# Sequence changes in a minibinder designed against aspartate 1-decarboxylase

Target, aspartate 1-decarboxylase: MLRSKIHRATVTETRLDYEGSITIDENLVEKSGMWNGEKVLVADVNNGNRFETYILPGKRGSGIIAINGASAHLCKEGDKVIIMGFELTDEPIRAHVLLVDGTNKISRELVY

Starting binder: VKELVRRMRRMAFEMLTVLQGRYWRAERRKERNGDSEEGRRDAAEIAMLRRMIRMLQDMIVMLQRIEEALNA

Computed backbone of the complex, before any changes:
């Protein structure tokens, strides 16, 4: 079940010579309820590519969204991505969704 | 050195995924059990899992810093 989402964040960097991960501004990680090291699904809105990766914290307030490792071949700087965290459960859960602006600052919070 | 660091971080991510699943299941049980004796045992399990998860998260960040230094 969807637990958390960062909706239409802008990829700021792609870095091939790193272990597979996604670096996310720690303010976004904390506000979304995601965890450092959490496995997430990333969907690129611009090309439809999808991949799983793990969260690493980025500098607070920087707006960083860096795609690291081999997955960097699947995205370009400037692409919009949806970052989704899931919980395996039979029970209904309320998803916490962040909408961000073009600089990856929080513009709206939604709880479903 | 780089390969070893990457392997260690991959293992830490995988362990964290398992522990996170256990943490969420324990949270759901605690919600159902409330302030009962079972709920207090669930709370103790949650506290233990949180400590283990924090240790893994700290290790992941440390390994990230090492990888960044190796790529500099």
């Amino acid at each position: 079940m969807l637990r958390s989402k960062i909706h239409r964040a802008t990829v700021t960097e792609t870095r091939l010579d790193y272990e597979g991960s996604i670096t996310i501004d720690e303010n976004l990680v904390e506000k979304s309820g995601m965890w450092n090291g959490e496995k997430v699904l990333v969907a690129d809105v611009n090309n439809g590519n999808r991949f799983e990766t793990y969260i690493l914290p980025g500098k607070r307030g920087s707006g960083i969204i860096a795609i690291n490792g081999a997955s960097a071949h699947l995205c370009k700087e400037g692409d919009k991505v949806i970052i989704m965290g899931f919980e395996l459960t039979d029970e209904p859960i309320r998803a916490h969704v962040l909408l961000v602006d073009g600089t990856n600052k929080i513009s709206r919070e939604l709880v479903y | 050195v780089k390969e070893l660091v990457r392997r260690m971080r991959r293992m830490a991510f995988e362990m964290l995924t398992v522990l996170q699943g256990r943490y969420w299941r324990a949270e759901r049980r605690k919600e159902r059990n409330g302030d009962s004796e079972e709920g207090r045992r669930d709370a103790a399990e949650i506290a233990m899992l949180r400590r283990m998860i924090r240790m893994l998260q700290d290790m992941i960040v440390m390994l990230q810093r090492i990888e960044e230094a190796l790529n500099a």

All structures and binding outcomes described here came from computation, and none was measured experimentally.

## 1. R6L + R28K

Relative to the starting design, R6L + R28K gave a large predicted loss. Binder Arg6 had formed a salt bridge and a backbone hydrogen bond with target Asp17, while Arg28, further along the first helix, had paired with target Glu87. The mutant could not be placed reliably on the target. Leucine lacks arginine's charge and lysine has less reach, so either change may have weakened an anchor.

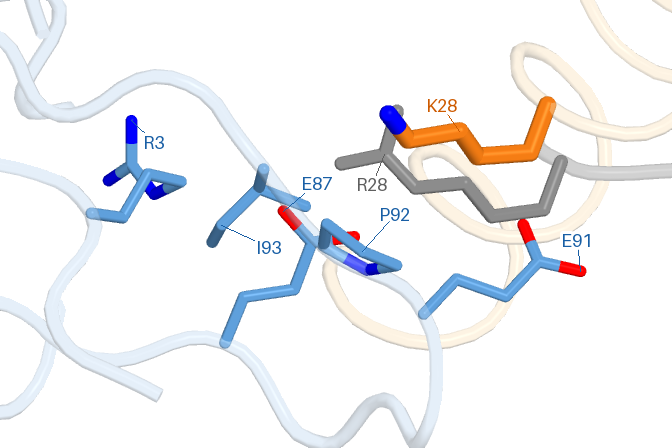
R28K near target Arg3, Glu87 and Glu91, with the old side chain in gray, the new one in orange and target residues in blue. In every panel, a dashed line is a polar contact in that particular model; the discussion ignores those that don't recur across predictions.

## 2. L16F

With L16F, predicted binding was much weaker. Binder Leu16 had rested against target Gly37, and no dependable binding mode emerged after its replacement. Packing on glycine brings a side chain close to the target backbone, which probably left too little room for an aromatic ring.

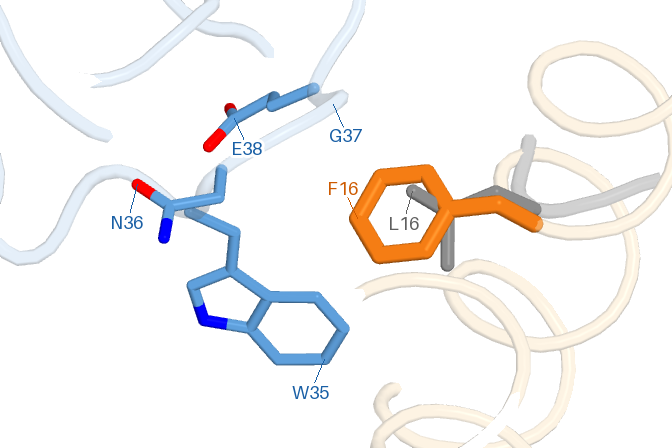
L16F superimposed on the earlier design's pose, beside target Trp35, Asn36, Gly37 and Glu38.

## 3. F13Q + R28F

The calculation strongly disfavored F13Q + R28F. Binder Phe13 had covered target Gly37, Tyr54 and Leu56, a largely nonpolar patch poorly suited to glutamine. Phenylalanine at binder position 28 also lacked the charge needed to pair with target Glu87. The mutant's placement was uncertain, and the two effects could not be separated.

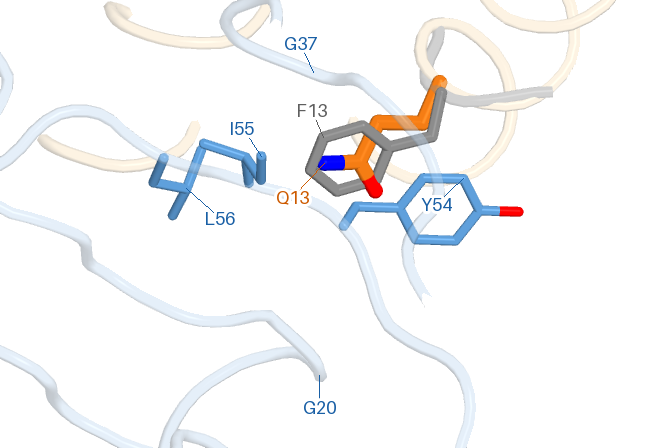
F13Q overlaid on the earlier design's pose, with target Gly37, Tyr54 and Leu56.

## 4. W24R + N71D

W24R + N71D was predicted to be deleterious. Binder Trp24 had lain against target Arg3 and Glu87, and binder Asn71 had hydrogen-bonded to the backbone of target Asp17. Each change may have brought like charges together, at Arg3 and Asp17 respectively, although no trustworthy model of the complex was obtained to support this.

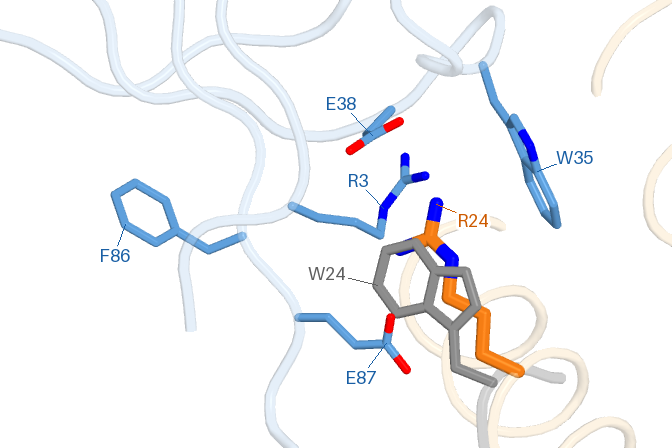
W24R among target Arg3, Trp35, Glu38 and Glu87.

## 5. Q64H

The predicted effect of Q64H was neutral. Binder Gln64, on the second helix, had touched target Leu56; histidine kept this contact and also reached target Tyr18. The extra packing brought no evident advantage, and the starting sequence remained the working design.

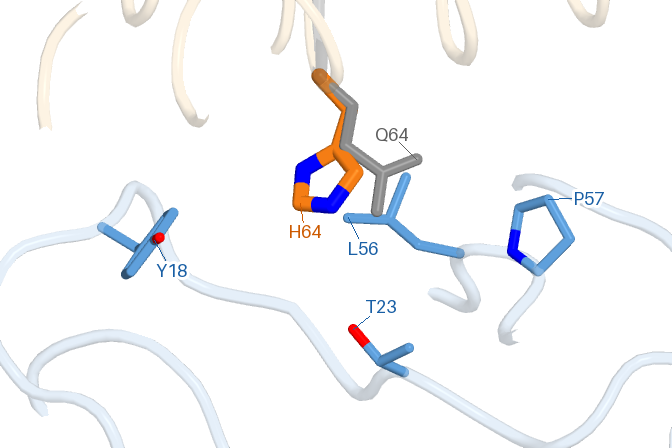
Q64H beside target Tyr18, Leu56 and Pro57.

## 6. R6F + W24F

R6F + W24F produced a predicted gain and became the working design. Binder Phe6 lay against target Glu19, giving up arginine's bonds to target Asp17. Binder Phe24 retained the contacts with target Arg3 and Glu87 and added Trp35. Elsewhere, binder Glu68 gained a hydrogen bond to target Tyr18, and binder Lys2 lost its salt bridge to target Asp17. A positive charge at position 6 was thus dispensable here, although neither change could be credited individually.

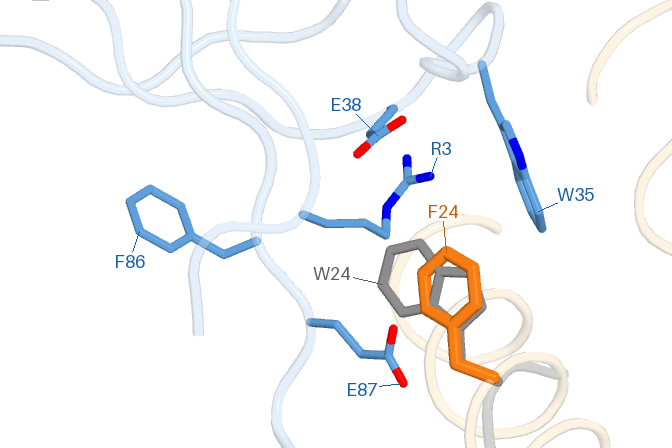
W24F with target Arg3, Trp35 and Glu87.

## 7. V61E

V61E made predicted binding far weaker. Binder Val61 had packed against target Pro57, whereas glutamate found no persistent partner, and binder Gln64 lost a hydrogen bond to the backbone of that proline. In this sequence context, exchanging a compact nonpolar group for a flexible charged one may have loosened the second helix from the target.

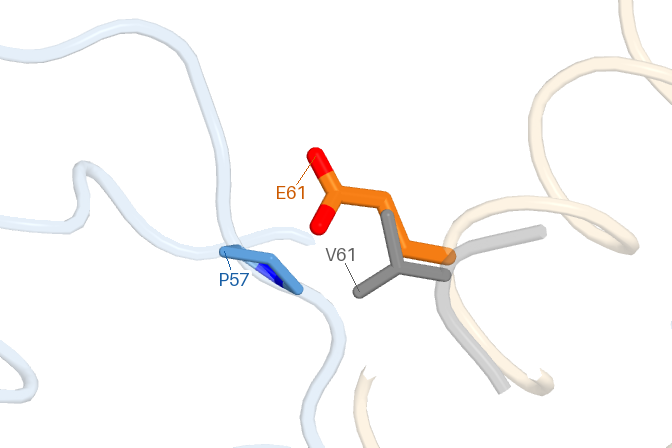
V61E next to target Pro57.

## 8. F24W + E68D

F24W + E68D had a negative predicted effect. The restored binder Trp24 contacted target Arg3, Trp35 and Glu87, just as phenylalanine had. Binder Asp68 kept the hydrogen bond to target Tyr18 but no longer packed against it, and a new salt bridge from binder Arg28 to target Glu91 did not compensate. Either the shorter acid or the bulkier ring may have fitted less well.

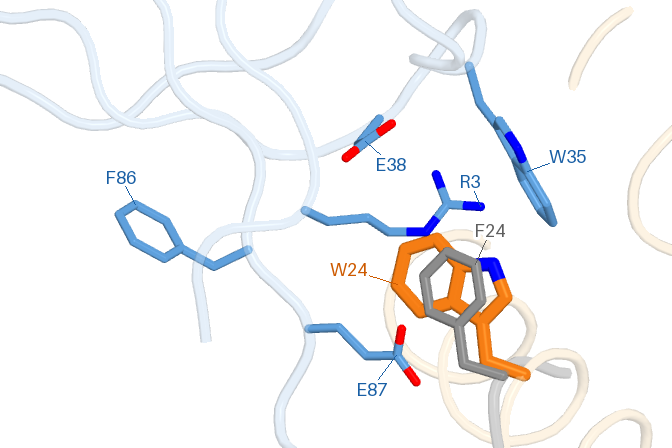
F24W surrounded by target Arg3, Trp35, Phe86 and Glu87.

## 9. R9Q + V61E

R9Q + V61E was favored by the calculation, and both changes were carried forward. Binder Gln9 packed against target Glu19 as arginine had, while binder Glu61 again gave up valine's contact with target Pro57. Because V61E alone had been strongly disfavored in the same working design, R9Q accounted for the reversal, though it was never tested by itself. The contacts did not explain the effect.

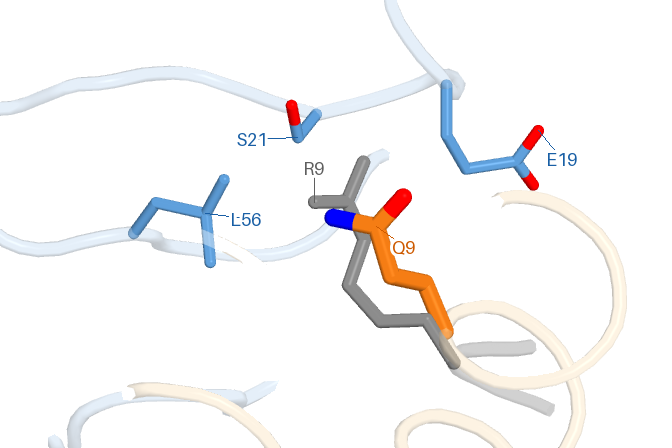
R9Q near target Glu19, Ser21 and Leu56.

## 10. F13E

A large predicted loss followed F13E. Binder Phe13 had sat on target Gly37, Tyr54 and Leu56, and the mutant had no well-defined bound position. Glutamate is costly to remove from water and offers little nonpolar surface in return. This single change, consistent with mutant 3, suggested that the ring was a central hydrophobic anchor.

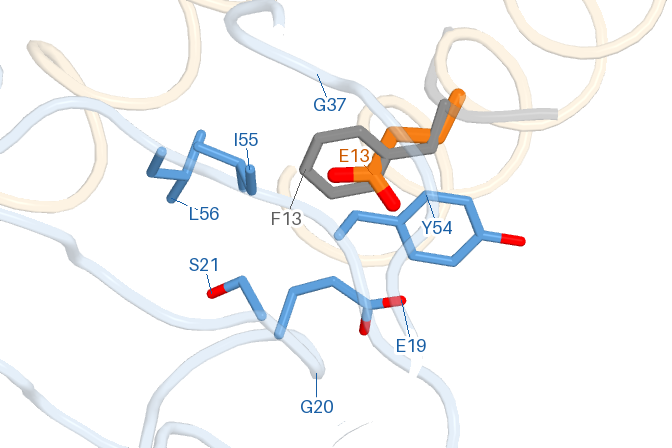
F13E mapped onto the earlier design's pose, with target Ser21, Gly37, Tyr54 and Leu56.

## 11. Q20L + R28I

Q20L + R28I was predicted to be highly deleterious. Binder Gln20 had packed against target Trp35 and hydrogen-bonded to target Glu38, while binder Arg28 had paired with target Glu87. Aliphatic side chains can supply neither polar interaction, which may be why no convincing complex was modelled.

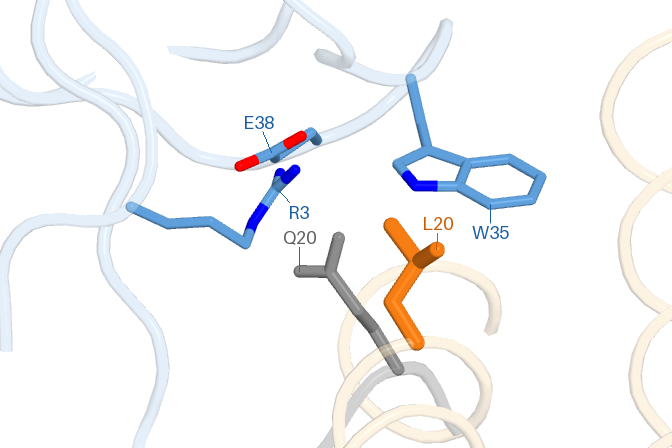
Q20L beside target Arg3, Trp35 and Glu38.

## 12. F6M + R10N

Predicted binding was weaker for F6M + R10N. In the working design, binder Phe6 now touched target Tyr18 as well as Glu19, but methionine reached only Glu19. Binder position 10 merely grazed target Glu19 and Tyr54 before and after. Lost aromatic packing was one plausible cause, and removal of a positive charge near an acidic loop was another.

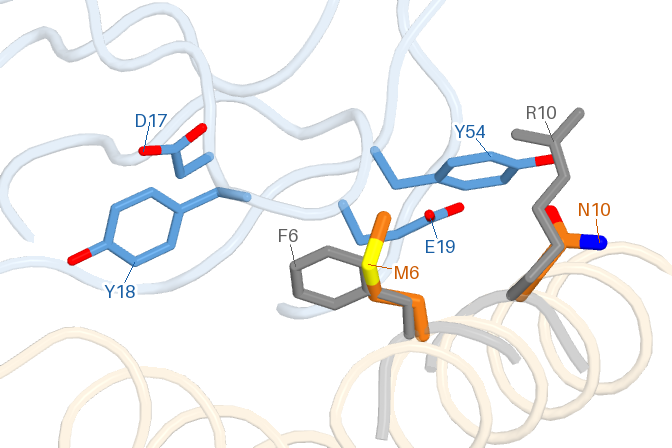
F6M + R10N with target Asp17, Tyr18, Glu19 and Tyr54.

## 13. Q20P + Y23W

The predicted effect of Q20P + Y23W was strongly negative. Binder Pro20 still touched target Trp35 but lacked glutamine's hydrogen bond to target Glu38, and binder Trp23 lost tyrosine's contact with Trp35. Nearby, binder Phe24 left target Arg3, and binder Arg28 switched from target Glu87 to Glu91, which no longer paired with binder Arg32. Helix distortion by proline, or the bulk of tryptophan, could have caused this rearrangement.

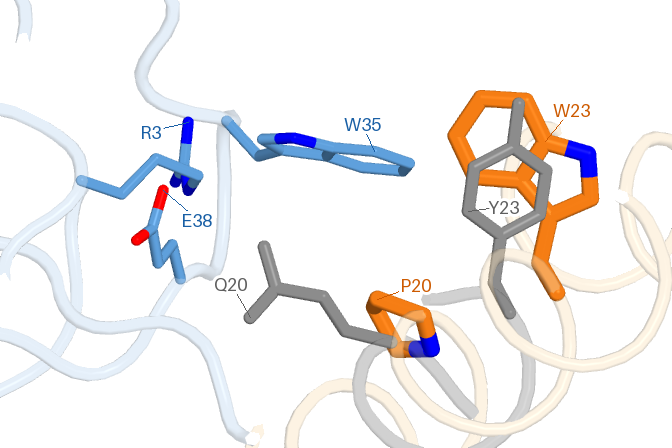
Q20P + Y23W near target Arg3, Trp35 and Glu38.

## 14. K2P + R32Y

The calculation disfavored K2P + R32Y. Binder Lys2 had only brushed target Asp17, whereas binder Arg32 had formed a salt bridge with target Glu91; neither replacement held a lasting contact. Binder Glu61 gained a hydrogen bond to target Asn36 but approached the like charge of target Glu26. Poorer charge complementarity was a reasonable explanation, although proline may also have contributed.

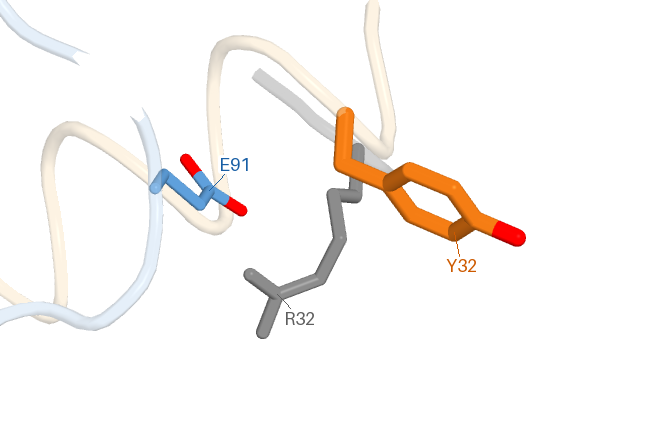
R32Y next to target Glu91.

## 15. E67I

E67I was predicted to be beneficial and entered the working design. Binder Ile67 kept the packing against target Tyr18 without glutamate's hydrogen bond to the backbone of target Glu19. Along the second helix, binder Gln57 gained contact with target Asn36, and binder Glu61 hydrogen-bonded to Asn36 and met target Pro57. Binder Gln64 lost its hydrogen bond to target Pro57, and binder Glu68 its bonds to target Arg15 and Tyr18. A nonpolar side chain probably suited a tyrosine flanked by acidic residues better than another acid did.

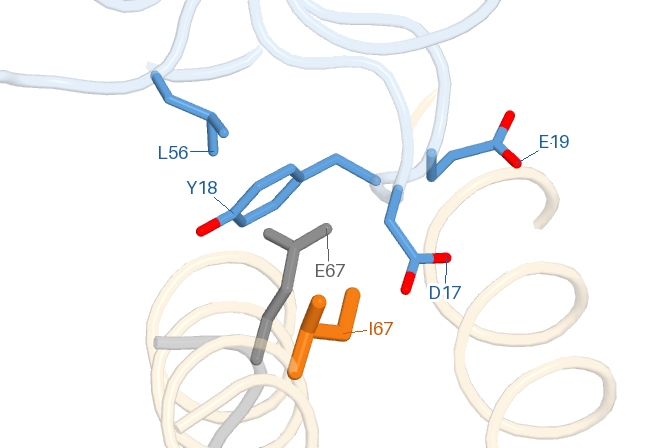
E67I with target Asp17, Tyr18, Glu19 and Leu56.

## 16. R28K + E68F

R28K + E68F resulted in a large predicted loss. Binder Arg28 had paired with target Glu87, while binder Glu68 had made only marginal contact with target Tyr18. The mutant's position on the target was unresolved. Together with mutant 1, this hinted that lysine could not match arginine's reach or hydrogen-bonding geometry, but a second change was present both times.

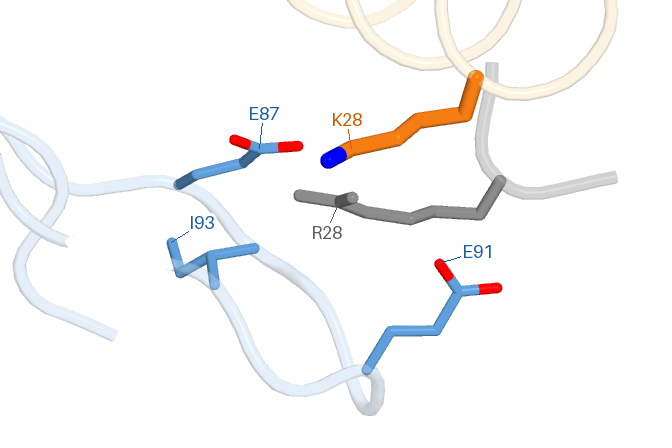
R28K near target Glu87, Glu91 and Ile93.

## 17. E14Q

E14Q left predicted binding essentially unchanged and was not retained. Both glutamate and glutamine at binder position 14 only skimmed target Tyr54, suggesting that charge mattered little at this edge of the interface.

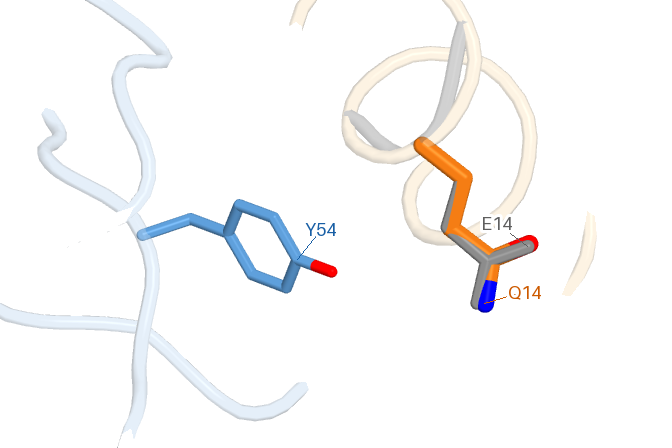
E14Q beside target Tyr54.

## 18. E61L

E61L was predicted to be neutral, so the working design kept glutamate. Binder Leu61 preserved the packing against target Pro57 but could not hydrogen-bond to target Asn36. A better nonpolar match may have offset the lost bond.

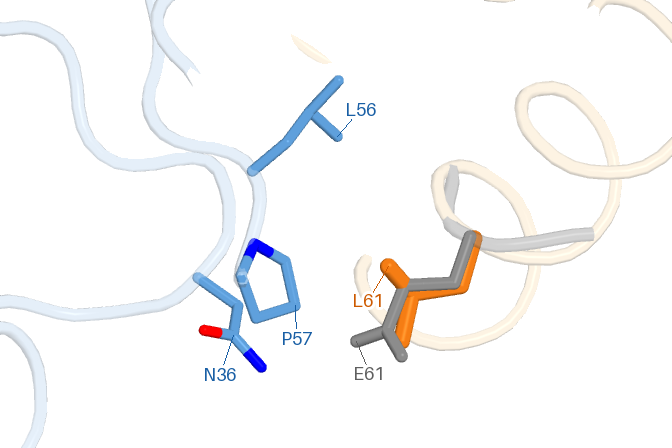
E61L with target Asn36, Leu56 and Pro57.

## Final design and interface preferences

The best design was mutant 15: VKELVFRMQRMAFEMLTVLQGRYFRAERRKERNGDSEEGRRDAAEIAMLRRMIRMLQDMIEMLQRIIEALNA

It carried R6F + R9Q + W24F + V61E + E67I. Its interface was modelled with confidence, and its predicted binding was far stronger than that of the starting design.

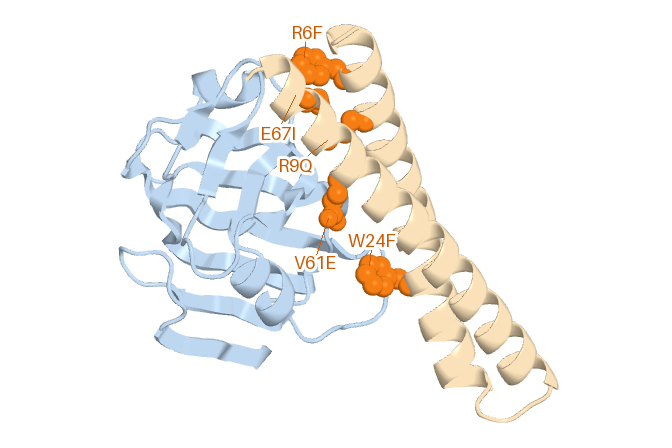
The whole final complex, with the target in pale blue, the binder in pale orange and side chains that differ from the start as orange spheres.

The predictions favored a nonpolar center, with binder Phe13 on target Gly37, Tyr54 and Leu56, and a leucine-sized side chain at binder position 16 against Gly37. Single changes supported both preferences. On one side, binder Tyr23, Phe24 and Ile53 gathered around target Trp35, with binder Gln20 hydrogen-bonding to target Glu38. On the other, target Tyr18 was best served by hydrophobic partners, binder Phe6 and Ile67. Binder position 61 depended on context: glutamate was favored only alongside Gln9, and leucine later did about as well.

Around this center, the favored design paired binder Lys2, Arg10, Arg28 and Arg32 with target Asp17, Glu19, Glu87 and Glu91, respectively. Every mutant that replaced Arg28 showed a large predicted loss, although none changed it alone. The calculations argued most directly against an acid at binder position 13 and an aromatic ring at 16. Less directly, through paired changes, they argued against replacing Arg28 or Arg32, placing arginine at 24 beside target Arg3, and exchanging binder Gln20 for leucine or proline.